Redesigning an antibody Fv against the BTB domain of Kelch-like protein 13

The starting design is an antibody Fv seated on a largely helical face of the BTB domain of human Kelch-like protein 13.

Target sequence: CDVTLMPGDTDDAFPVHRVMMASASDYFKAMFTGGMKEQDLMCIKLHGVSKVGLRKIIDFIYTAKLSLNM

Starting design: VH: EVQLVQSGAEVKKPGESLKISCQAFGYTFDLAFYEWIRQMPGQGLEWIGLIFPAISKTNYNENFKGQATLSADKSSSTAYLQWSSLKASDTAMYFCARLGFDFETLEEREYWGQGTMVTVSS VL: DVVMTQTPLSLPVTPGEPASISCTSGQSLLYSGRFNQLHWYLQKPGQSPKLLIYKASNRFSGVPDRFSGSGSGTDFTLKISRVEAEDVGVYFCSQRLANPYTFGQGTKLEIK

Co-folded model of the target and the binder:
Amino acid sequence: CDVTLMPGDTDDAFPVHRVMMASASDYFKAMFTGGMKEQDLMCIKLHGVSKVGLRKIIDFIYTAKLSLNM
Amino acid sequence: EVQLVQSGAEVKKPGESLKISCQAFGYTFDLAFYEWIRQMPGQGLEWIGLIFPAISKTNYNENFKGQATLSADKSSSTAYLQWSSLKASDTAMYFCARLGFDFETLEEREYWGQGTMVTVSS
Amino acid sequence: DVVMTQTPLSLPVTPGEPASISCTSGQSLLYSGRFNQLHWYLQKPGQSPKLLIYKASNRFSGVPDRFSGSGSGTDFTLKISRVEAEDVGVYFCSQRLANPYTFGQGTKLEIK
């Protein structure tokens, strides 16, 4: 894991891999690339995103890698 | 529902600057990327750059660095494109687009504004 | 810049018949062995572009299933199984792997 995502409604922390998130989503790719030197944040707070919602997307992205082989 | 409303058409002379706006309605402004793309007459699309207003993160097309400036005003939910020292070849339809993510449906959400026609002529 | 090349540039089609558009990129768009960073857009007359297909083969929400995308790496195809009058417009492929994001020249689909 090389970055931590935090939901907006709690201080929970979800460590993830930038490449895993970026490969699956243009949104996360845009978030993790460009201006990298000053934008190499260890933690990113996702205001307006619930803990439940963030867990769902992380699980989907990491599971979808395995599901694509089925 | 997300709507993006852009400022009206502009007629400019070479050497003048441009500032066009893109106002967002319906969803949280801060948690989306606002992109700018232009379409030259009879030609394809050119990506200019994007901004993430929550942290003012920007990423520019390297070919337009120094010409284009992106900014956002959170209080008015408005993204801006500024273009310095316009040339006739900058005549184009300028679009803004919103890239968001729907955490309930696990889908990218992408919406485009109606476009702003900018004509640069002597 | 990653060059995106579309063929054909003009595509007259009889209603009810299939259509196919090819897009070739100057470099592989497969990101970390997972997903191709290739999208397809339709710009209907007088409108802004709208996303049709993302990550080479995934239909965007609300897009009819007569549209399908395929391909990987450098060669991609958009297919319409049966063209309808509402499908008229210009189709663009686009890459989001590398800065700057780039688009193909466009394919103008017309009903003949």
């Amino acid at each position: 894991c090389d970055v931590t995502l935090m939901p907006g409604d709690t201080d929970d922390a979800f460590p993830v891999h930038r490449v895993m998130m970026a490969s699956a989503s243009d949104y996360f790719k845009a978030m993790f690339t460009g201006g990298m030197k000053e934008q190499d944040l260890m933690c990113i707070k996702l205001h307006g995103v619930s803990k439940v919602g963030l867990r769902k997307i992380i699980d989907f992205i990491y599971t979808a890698k395995l599901s694509l082989n089925m | 529902e997300v709507q993006l409303v852009q400022s009206g058409a502009e007629v400019k002379k070479p050497g003048e600057s441009l500032k066009i706006s893109c106002q967002a309605f319906g969803y949280t402004f801060d948690l989306a990327f606002y992109e700018w793309i232009r379409q030259m007459p009879g030609q394809g699309l050119e990506w200019i750059g994007l901004i993430f207003p929550a942290i003012s993160k920007t990423n520019y097309n390297e070919n337009f660095k120094g010409q284009a400036t992106l900014s956002a005003d959170k209080s008015s939910s408005t993204a801006y494109l500024q273009w310095s020292s316009l040339k006739a070849s900058d005549t184009a339809m300028y679009f803004c687009a919103r890239l968001g993510f729907d955490f309930e449906t696990l889908e990218e959400r992408e919406y485009w504004g109606q476009g702003t026609m900018v004509t640069v002529s002597s | 810049d990653v060059v995106m090349t579309q063929t054909p540039l003009s595509l007259p089609v009889t209603p009810g018949e299939p259509a196919s558009i090819s897009c070739t990129s100057g470099q592989s768009l497969l990101y970390s062995g997972r997903f191709n960073q290739l999208h397809w857009y339709l710009q209907k007359p007088g409108q802004s572009p709208k996303l049709l297909i993302y990550k080479a083969s995934n239909r965007f929400s609300g897009v009819p299933d007569r549209f399908s995308g395929s391909g990987s790496g450098t060669d991609f195809t958009l297919k319409i199984s049966r063209v309808e009058a509402e499908d008229v417009g210009v189709y663009f492929c686009s890459q989001r792997l590398a800065n700057p994001y780039t688009f193909g020249q466009g394919t103008k689909l017309e009903i003949k």

All structures and outcomes here are computed, so every statement about binding is a prediction that no experiment has tested. Binder residues carry H: or L: for the heavy or light chain and are numbered sequentially along each chain, without an antibody numbering scheme. Target residues have no prefix.

The heavy chain covers the hydrophobic part of the site. H:Phe33, H:Phe52, H:Leu99 and H:Phe101 gather around Tyr27, while H:Phe103 and H:Leu106 of CDR-H3 lie over a patch that includes Val49, Gly53, Ile57 and Phe60. H:Glu108 hydrogen-bonds to Ser25 and to the backbone of Asp26 and Tyr27. The light chain takes the more polar side, with CDR-L1 against Ser23, and H-bonding or charged partners, L:His39 and L:Lys55, at Asp26. Each mutant is compared with the parent sequence, meaning the best design up to that point.

1. H:A32G is predicted to be harmless, leaving affinity about the same. The CDR-H1 alanine only grazes Tyr27, and glycine makes no lasting contact, so the methyl group seems to contribute little. The parent sequence is kept.

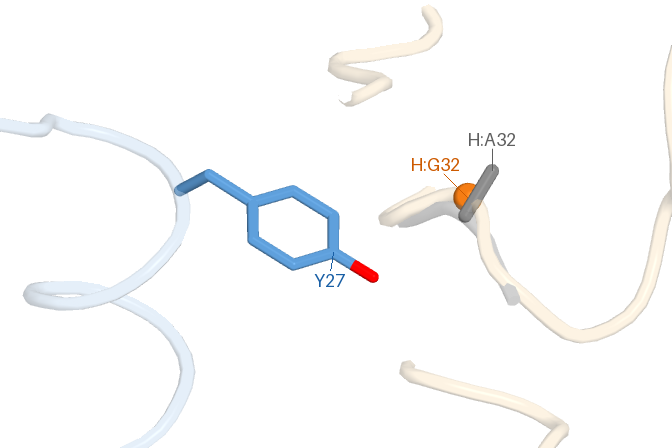
H:A32G beside Tyr27, with the old side chain in gray, the new one in orange and target residues in blue. The close-ups each come from a single predicted structure, whose polar contacts are dashed; the discussion ignores those that don't recur across predictions.

2. With H:A32G + L:Q37L + L:L97W + L:N99S, predicted affinity rises. L:Leu37 rests against Lys29 as the glutamine did, but cannot keep its hydrogen bond to the Ser23 backbone. L:Trp97 preserves a main-chain hydrogen bond to Lys29, and neither H:Gly32 nor L:Ser99 holds on to the target. Elsewhere, H:Phe101 reaches Leu68, H:Lys57 and H:Glu108 gain hydrogen bonds to the backbone of Met31 and Asn69 respectively, and L:Lys55 loses its salt bridge to Asp26. Since H:A32G was neutral alone, the light-chain mutations probably matter, though none can be singled out. All four are carried forward.

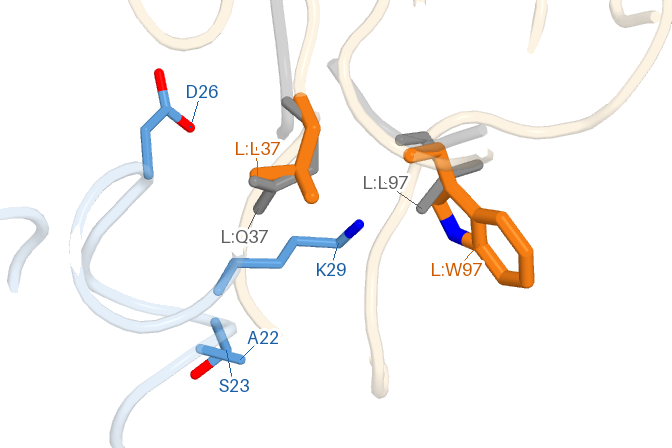
L:Q37L and L:L97W with Ala22, Ser23, Asp26 and Lys29.

3. L:K55Y + L:S61K is predicted to be harmful. In CDR-L2, L:Lys55 hydrogen-bonds to the Ala24 backbone and touches Ser67; tyrosine instead lies against Ser25 and Asp26, bonding to the latter's backbone. L:Lys61 loses the serine's main-chain hydrogen bond with Met70. The heavy chain also gives up contacts with Tyr27, Lys56 and Leu68, despite a few gains elsewhere. Removing a positive charge near Asp26 may be costly, but the two mutations cannot be separated, and both are dropped.

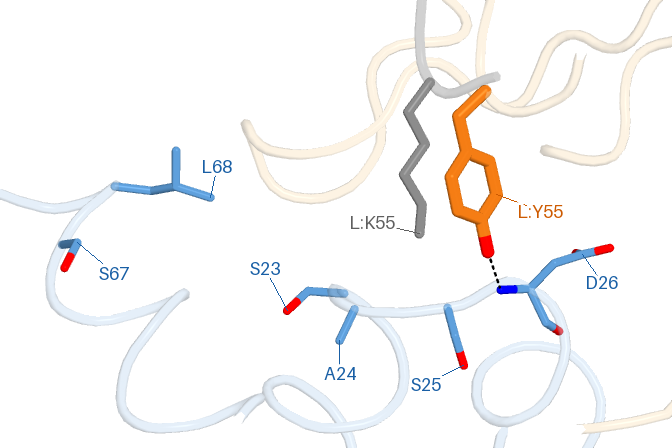
L:K55Y with target residues Ser23 to Asp26, Ser67 and Leu68.

4. Predicted affinity falls with H:R109L + L:S61Y. H:Arg109 brushes Met70 and L:Ser61 bonds to its backbone, whereas neither replacement engages the target. Light-chain contacts with Met20, Asp26 and Ser67 go too. A larger residue at L:61 has again coincided with loss of the Met70 bond, which suggests that serine fits better, although both mutants carry a second change. The parent sequence stands.

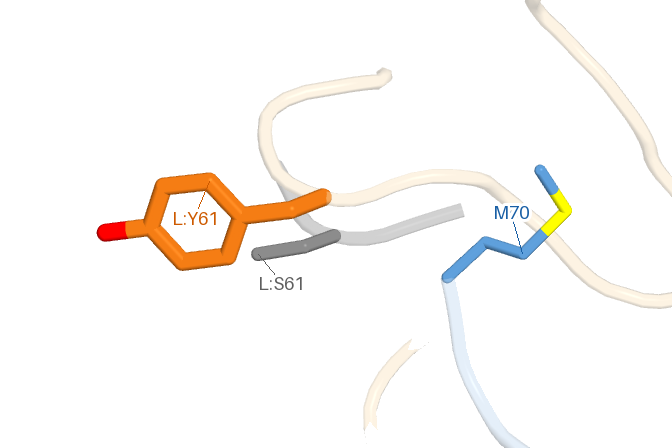
L:S61Y next to Met70.

5. L:S32G is predicted to be helpful and joins the parent sequence. Serine and glycine alike only skim Val19, so the contacts do not explain the gain. Glycine might let CDR-L1 adopt a more comfortable backbone conformation.

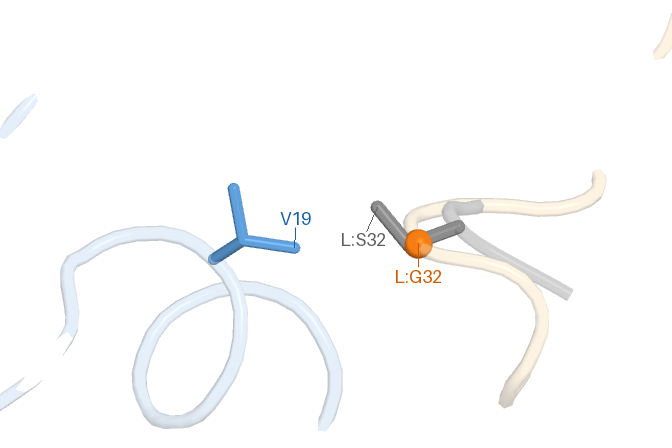
L:S32G next to Val19.

6. On introducing H:T58P, predicted affinity falls sharply. The threonine makes only glancing contact with Gly35 and the proline has none, but the effects spread. Neighbouring H:Lys57 loses its hydrogen bond to the Thr33 backbone and now touches Gly35, while CDR-H3 lets go of Leu68 and Asn69. Proline lacks an amide hydrogen and restricts the backbone, so it plausibly distorts this end of CDR-H2. Threonine stays.

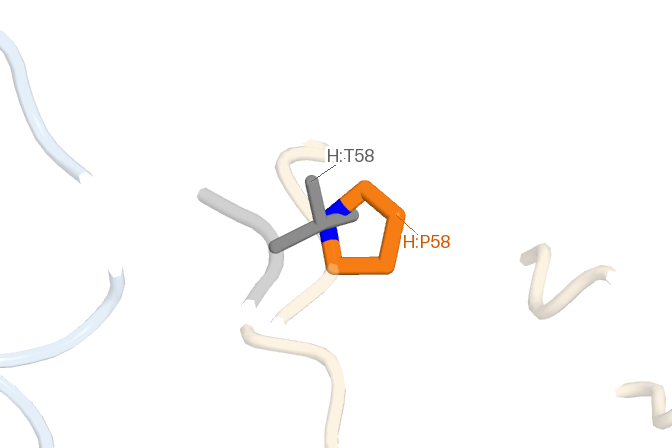
H:T58P, with no target residue near enough to be drawn.

7. H:F103I is predicted to be helpful. The phenylalanine sits against Phe28, Val49 and Ile57; the smaller isoleucine meets Gly53, Lys56 and Ile57, and the binder shifts on the target. H:Phe29 now reaches Val49 and Gly53, and H:Leu31 trades its backbone hydrogen bond to Tyr27 for nonpolar contact. H:Phe33 leaves Met31, and the H:Lys57 bond to Thr33 is lost. The likely benefit is that trimming CDR-H3 makes room for CDR-H1 on the hydrophobic patch. This mutant becomes the parent sequence.

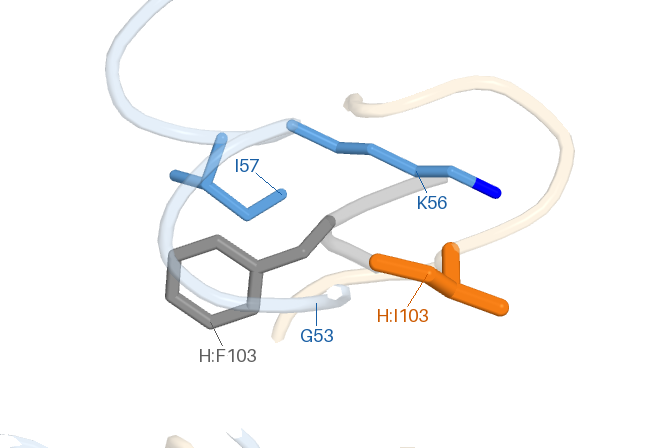
H:F103I with Gly53, Lys56 and Ile57, the old binder laid onto the new pose.

8. H:G32A + H:I103F + L:R34G + L:L37Q is predicted to be very harmful. Three of these mutations restore starting residues, and some earlier contacts return: H:Phe103 covers Val49, L:Gln37 bonds to the Ser23 backbone, and H:Leu31 bonds to Tyr27. H:Ala32 remains marginal. However, H:Phe29 comes off Val49 and Gly53, and L:Gly34 has almost none of the arginine's contact with Lys65. This fits the idea that the two phenylalanines compete for one patch, though the loss cannot be assigned to a single mutation. None is kept.

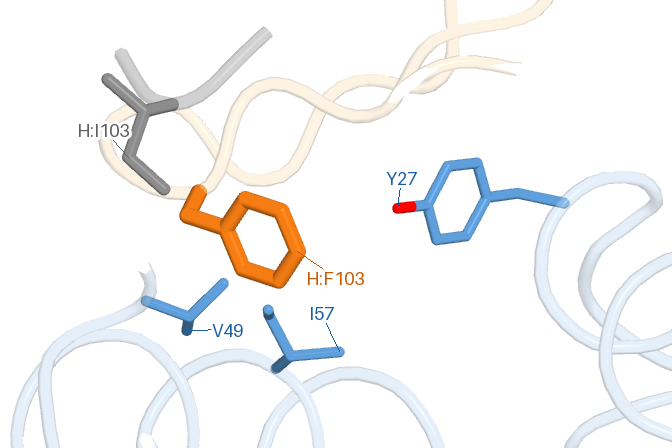
H:I103F with Tyr27, Val49 and Ile57, the old binder laid onto the new pose.

9. Predicted affinity rises with H:F29Y + H:L106Y. H:Tyr29 keeps the ring against Val49, Gly53 and Ile57 and adds hydrogen bonds to the backbone of Ser50 and Leu54. Tyrosine suits such a site, where main-chain polar groups border a nonpolar surface. H:Tyr106 covers Lys56, Ile57 and Phe60, as leucine did. The L:Lys55 salt bridge to Asp26 returns, and H:Ile103 withdraws from Lys56 and Ile57. The new hydrogen bonds are an attractive explanation, but the tyrosines arrive together, and both pass into the parent sequence.

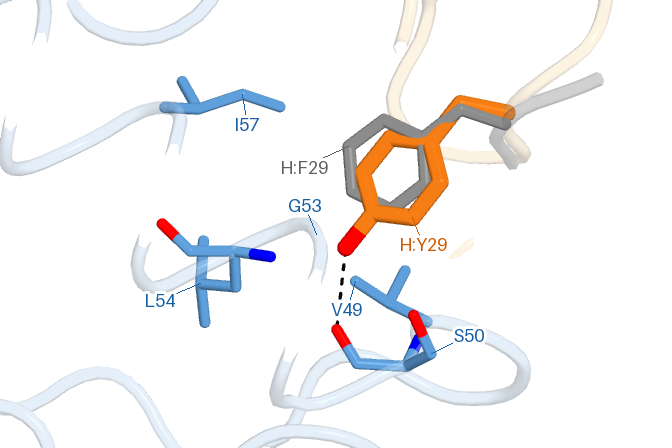
H:F29Y with Val49, Ser50, Gly53, Leu54 and Ile57.

10. The charge reversal H:E107R is predicted to be harmful. Glutamate lies against Phe60, while arginine finds no stable partner. H:Tyr106 gains contact with Gly53, and H:Tyr29 loses both that contact and its bonds to Ser50 and Leu54. A change in CDR-H3 thus appears able to unseat CDR-H1. Glutamate is retained.

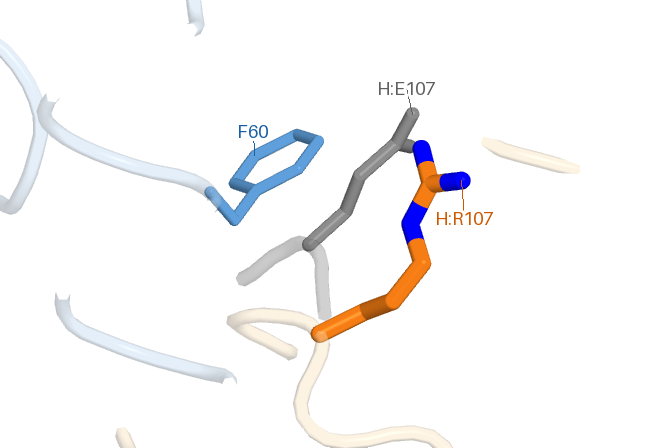
H:E107R beside Phe60.

11. For H:F33I + H:E108L, predicted affinity falls steeply. The modelling gives no reliable placement for this mutant, so only the old contacts can guide us. H:Phe33 leans on Tyr27 and Ala30, and H:Glu108 hydrogen-bonds to Ser25 and the backbone of Asp26 and Tyr27. Leucine cannot make those bonds, which may well matter more than relieving the repulsion from Asp26. Losing the aromatic ring could also be responsible. Both mutations are discarded.

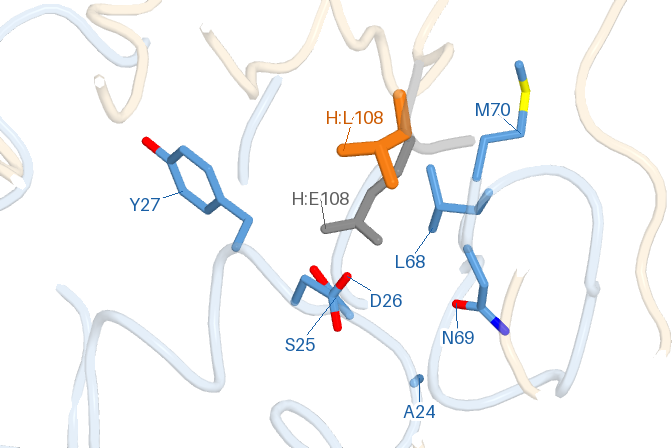
H:E108L with target residues Ala24 to Tyr27 and Leu68 to Met70.

12. H:D30Y + H:Y106I is predicted to be harmful. H:Asp30 hardly reaches Gly48 and Val49, whereas H:Tyr30 settles on Val49 and Gly53. H:Tyr29 loses those same contacts and its bond to Ser50, so the new ring seems to displace its neighbour. H:Ile106 keeps Lys56 and Ile57 but misses Phe60, and L:Phe35 picks up Leu66. Either mutation could account for the loss, and the parent sequence is unchanged.

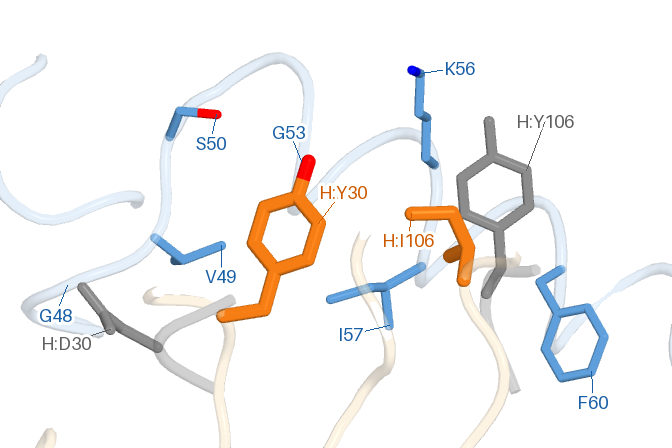
H:Y106I and H:D30Y with Gly48, Val49, Ser50, Gly53, Lys56, Ile57 and Phe60.

13. With H:F52L, predicted affinity falls. Leucine touches the same Tyr27, Ala30 and Met31 as the phenylalanine, and H:Leu50 and H:Lys57 gain contact with Ala30. Yet H:Tyr29 loses its hydrogen bonds and H:Leu31 leaves Phe28. The shape of this CDR-H2 side chain may help set how CDR-H1 meets the target. Phenylalanine stays.

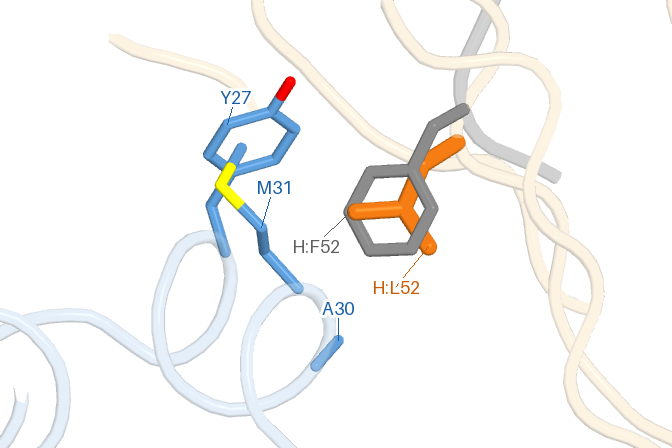
H:F52L with Tyr27, Ala30 and Met31.

14. H:G32A + H:A54P + H:Y106L + L:F35Y is predicted to be harmful. H:Pro54 gives up the alanine's contact with Leu46 and its main-chain hydrogen bond with His47, as might be expected without an amide hydrogen. L:Tyr35 keeps Ser23 and Ala24 but loses Leu68. H:Ala32 and H:Leu106 touch the same residues as their predecessors, although H:Glu107 slips off Phe60. The proline is a reasonable suspect, but is not tested alone, and the whole set is dropped.

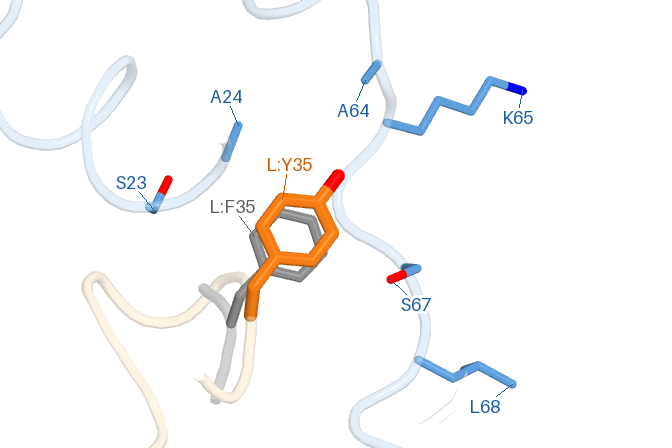
L:F35Y with Ser23, Ala24, Ala64, Lys65, Ser67 and Leu68.

15. Predicted affinity falls markedly with H:F52Y. The ring keeps its neighbours and the tyrosine adds hydrogen bonds to the backbone of Tyr27 and Met31, while H:Asp30 gains one with Gly48. But just as with leucine here, H:Tyr29 loses its bonds to Ser50 and Leu54, and H:Leu31 loses Phe28. Both a smaller and a larger side chain therefore seem to disturb the seating of CDR-H1, and new hydrogen bonds do not make up for it. The mutation is not kept.

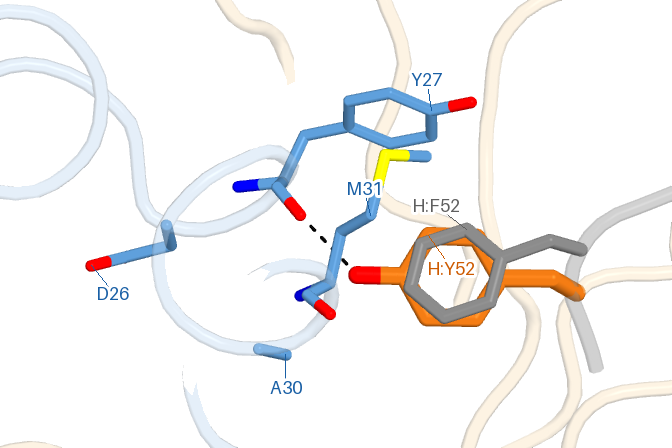
H:F52Y with Asp26, Tyr27, Ala30 and Met31.

The best design overall is mutant 9, which has a confidently modelled interface and far higher predicted affinity than the start. It carries H:F29Y + H:A32G + H:F103I + H:L106Y + L:S32G + L:Q37L + L:L97W + L:N99S.

Final design: VH: EVQLVQSGAEVKKPGESLKISCQAFGYTYDLGFYEWIRQMPGQGLEWIGLIFPAISKTNYNENFKGQATLSADKSSSTAYLQWSSLKASDTAMYFCARLGFDIETYEEREYWGQGTMVTVSS VL: DVVMTQTPLSLPVTPGEPASISCTSGQSLLYGGRFNLLHWYLQKPGQSPKLLIYKASNRFSGVPDRFSGSGSGTDFTLKISRVEAEDVGVYFCSQRWASPYTFGQGTKLEIK

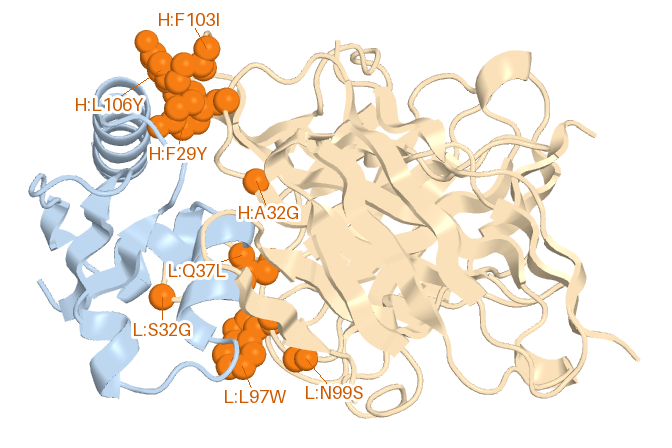
The final complex, with the target in pale blue, the binder in pale orange and side chains that differ from the start as orange spheres.

The predictions favor a binder that surrounds Tyr27 with hydrophobic side chains: H:Leu31, H:Phe33, H:Leu99, H:Phe101 and H:Phe52, the last preferred over both leucine and tyrosine. On the patch formed by Val49, Gly53 and Ile57, they favor a tyrosine at H:29 that can bond to the backbone of Ser50 and Leu54, with a compact isoleucine at H:103 to leave it room. H:Tyr106 and H:Glu107 extend the coverage to Phe60. Around Ser25 and Asp26, the favored design supplies hydrogen bonds from H:Glu108 and L:His39 and positive charges from L:Lys55 and L:Arg96, while glycine is preferred to serine at L:32.

The predictions argue against proline at H:58 and arginine at H:107. More tentatively, since these changes came with others, they disfavor proline at H:54, bulk at H:30 or L:61, and losing H:Phe33, H:Glu108 or L:Arg34. Above all, they disfavor changes that unseat H:Tyr29, even when the mutated residue gains contacts of its own.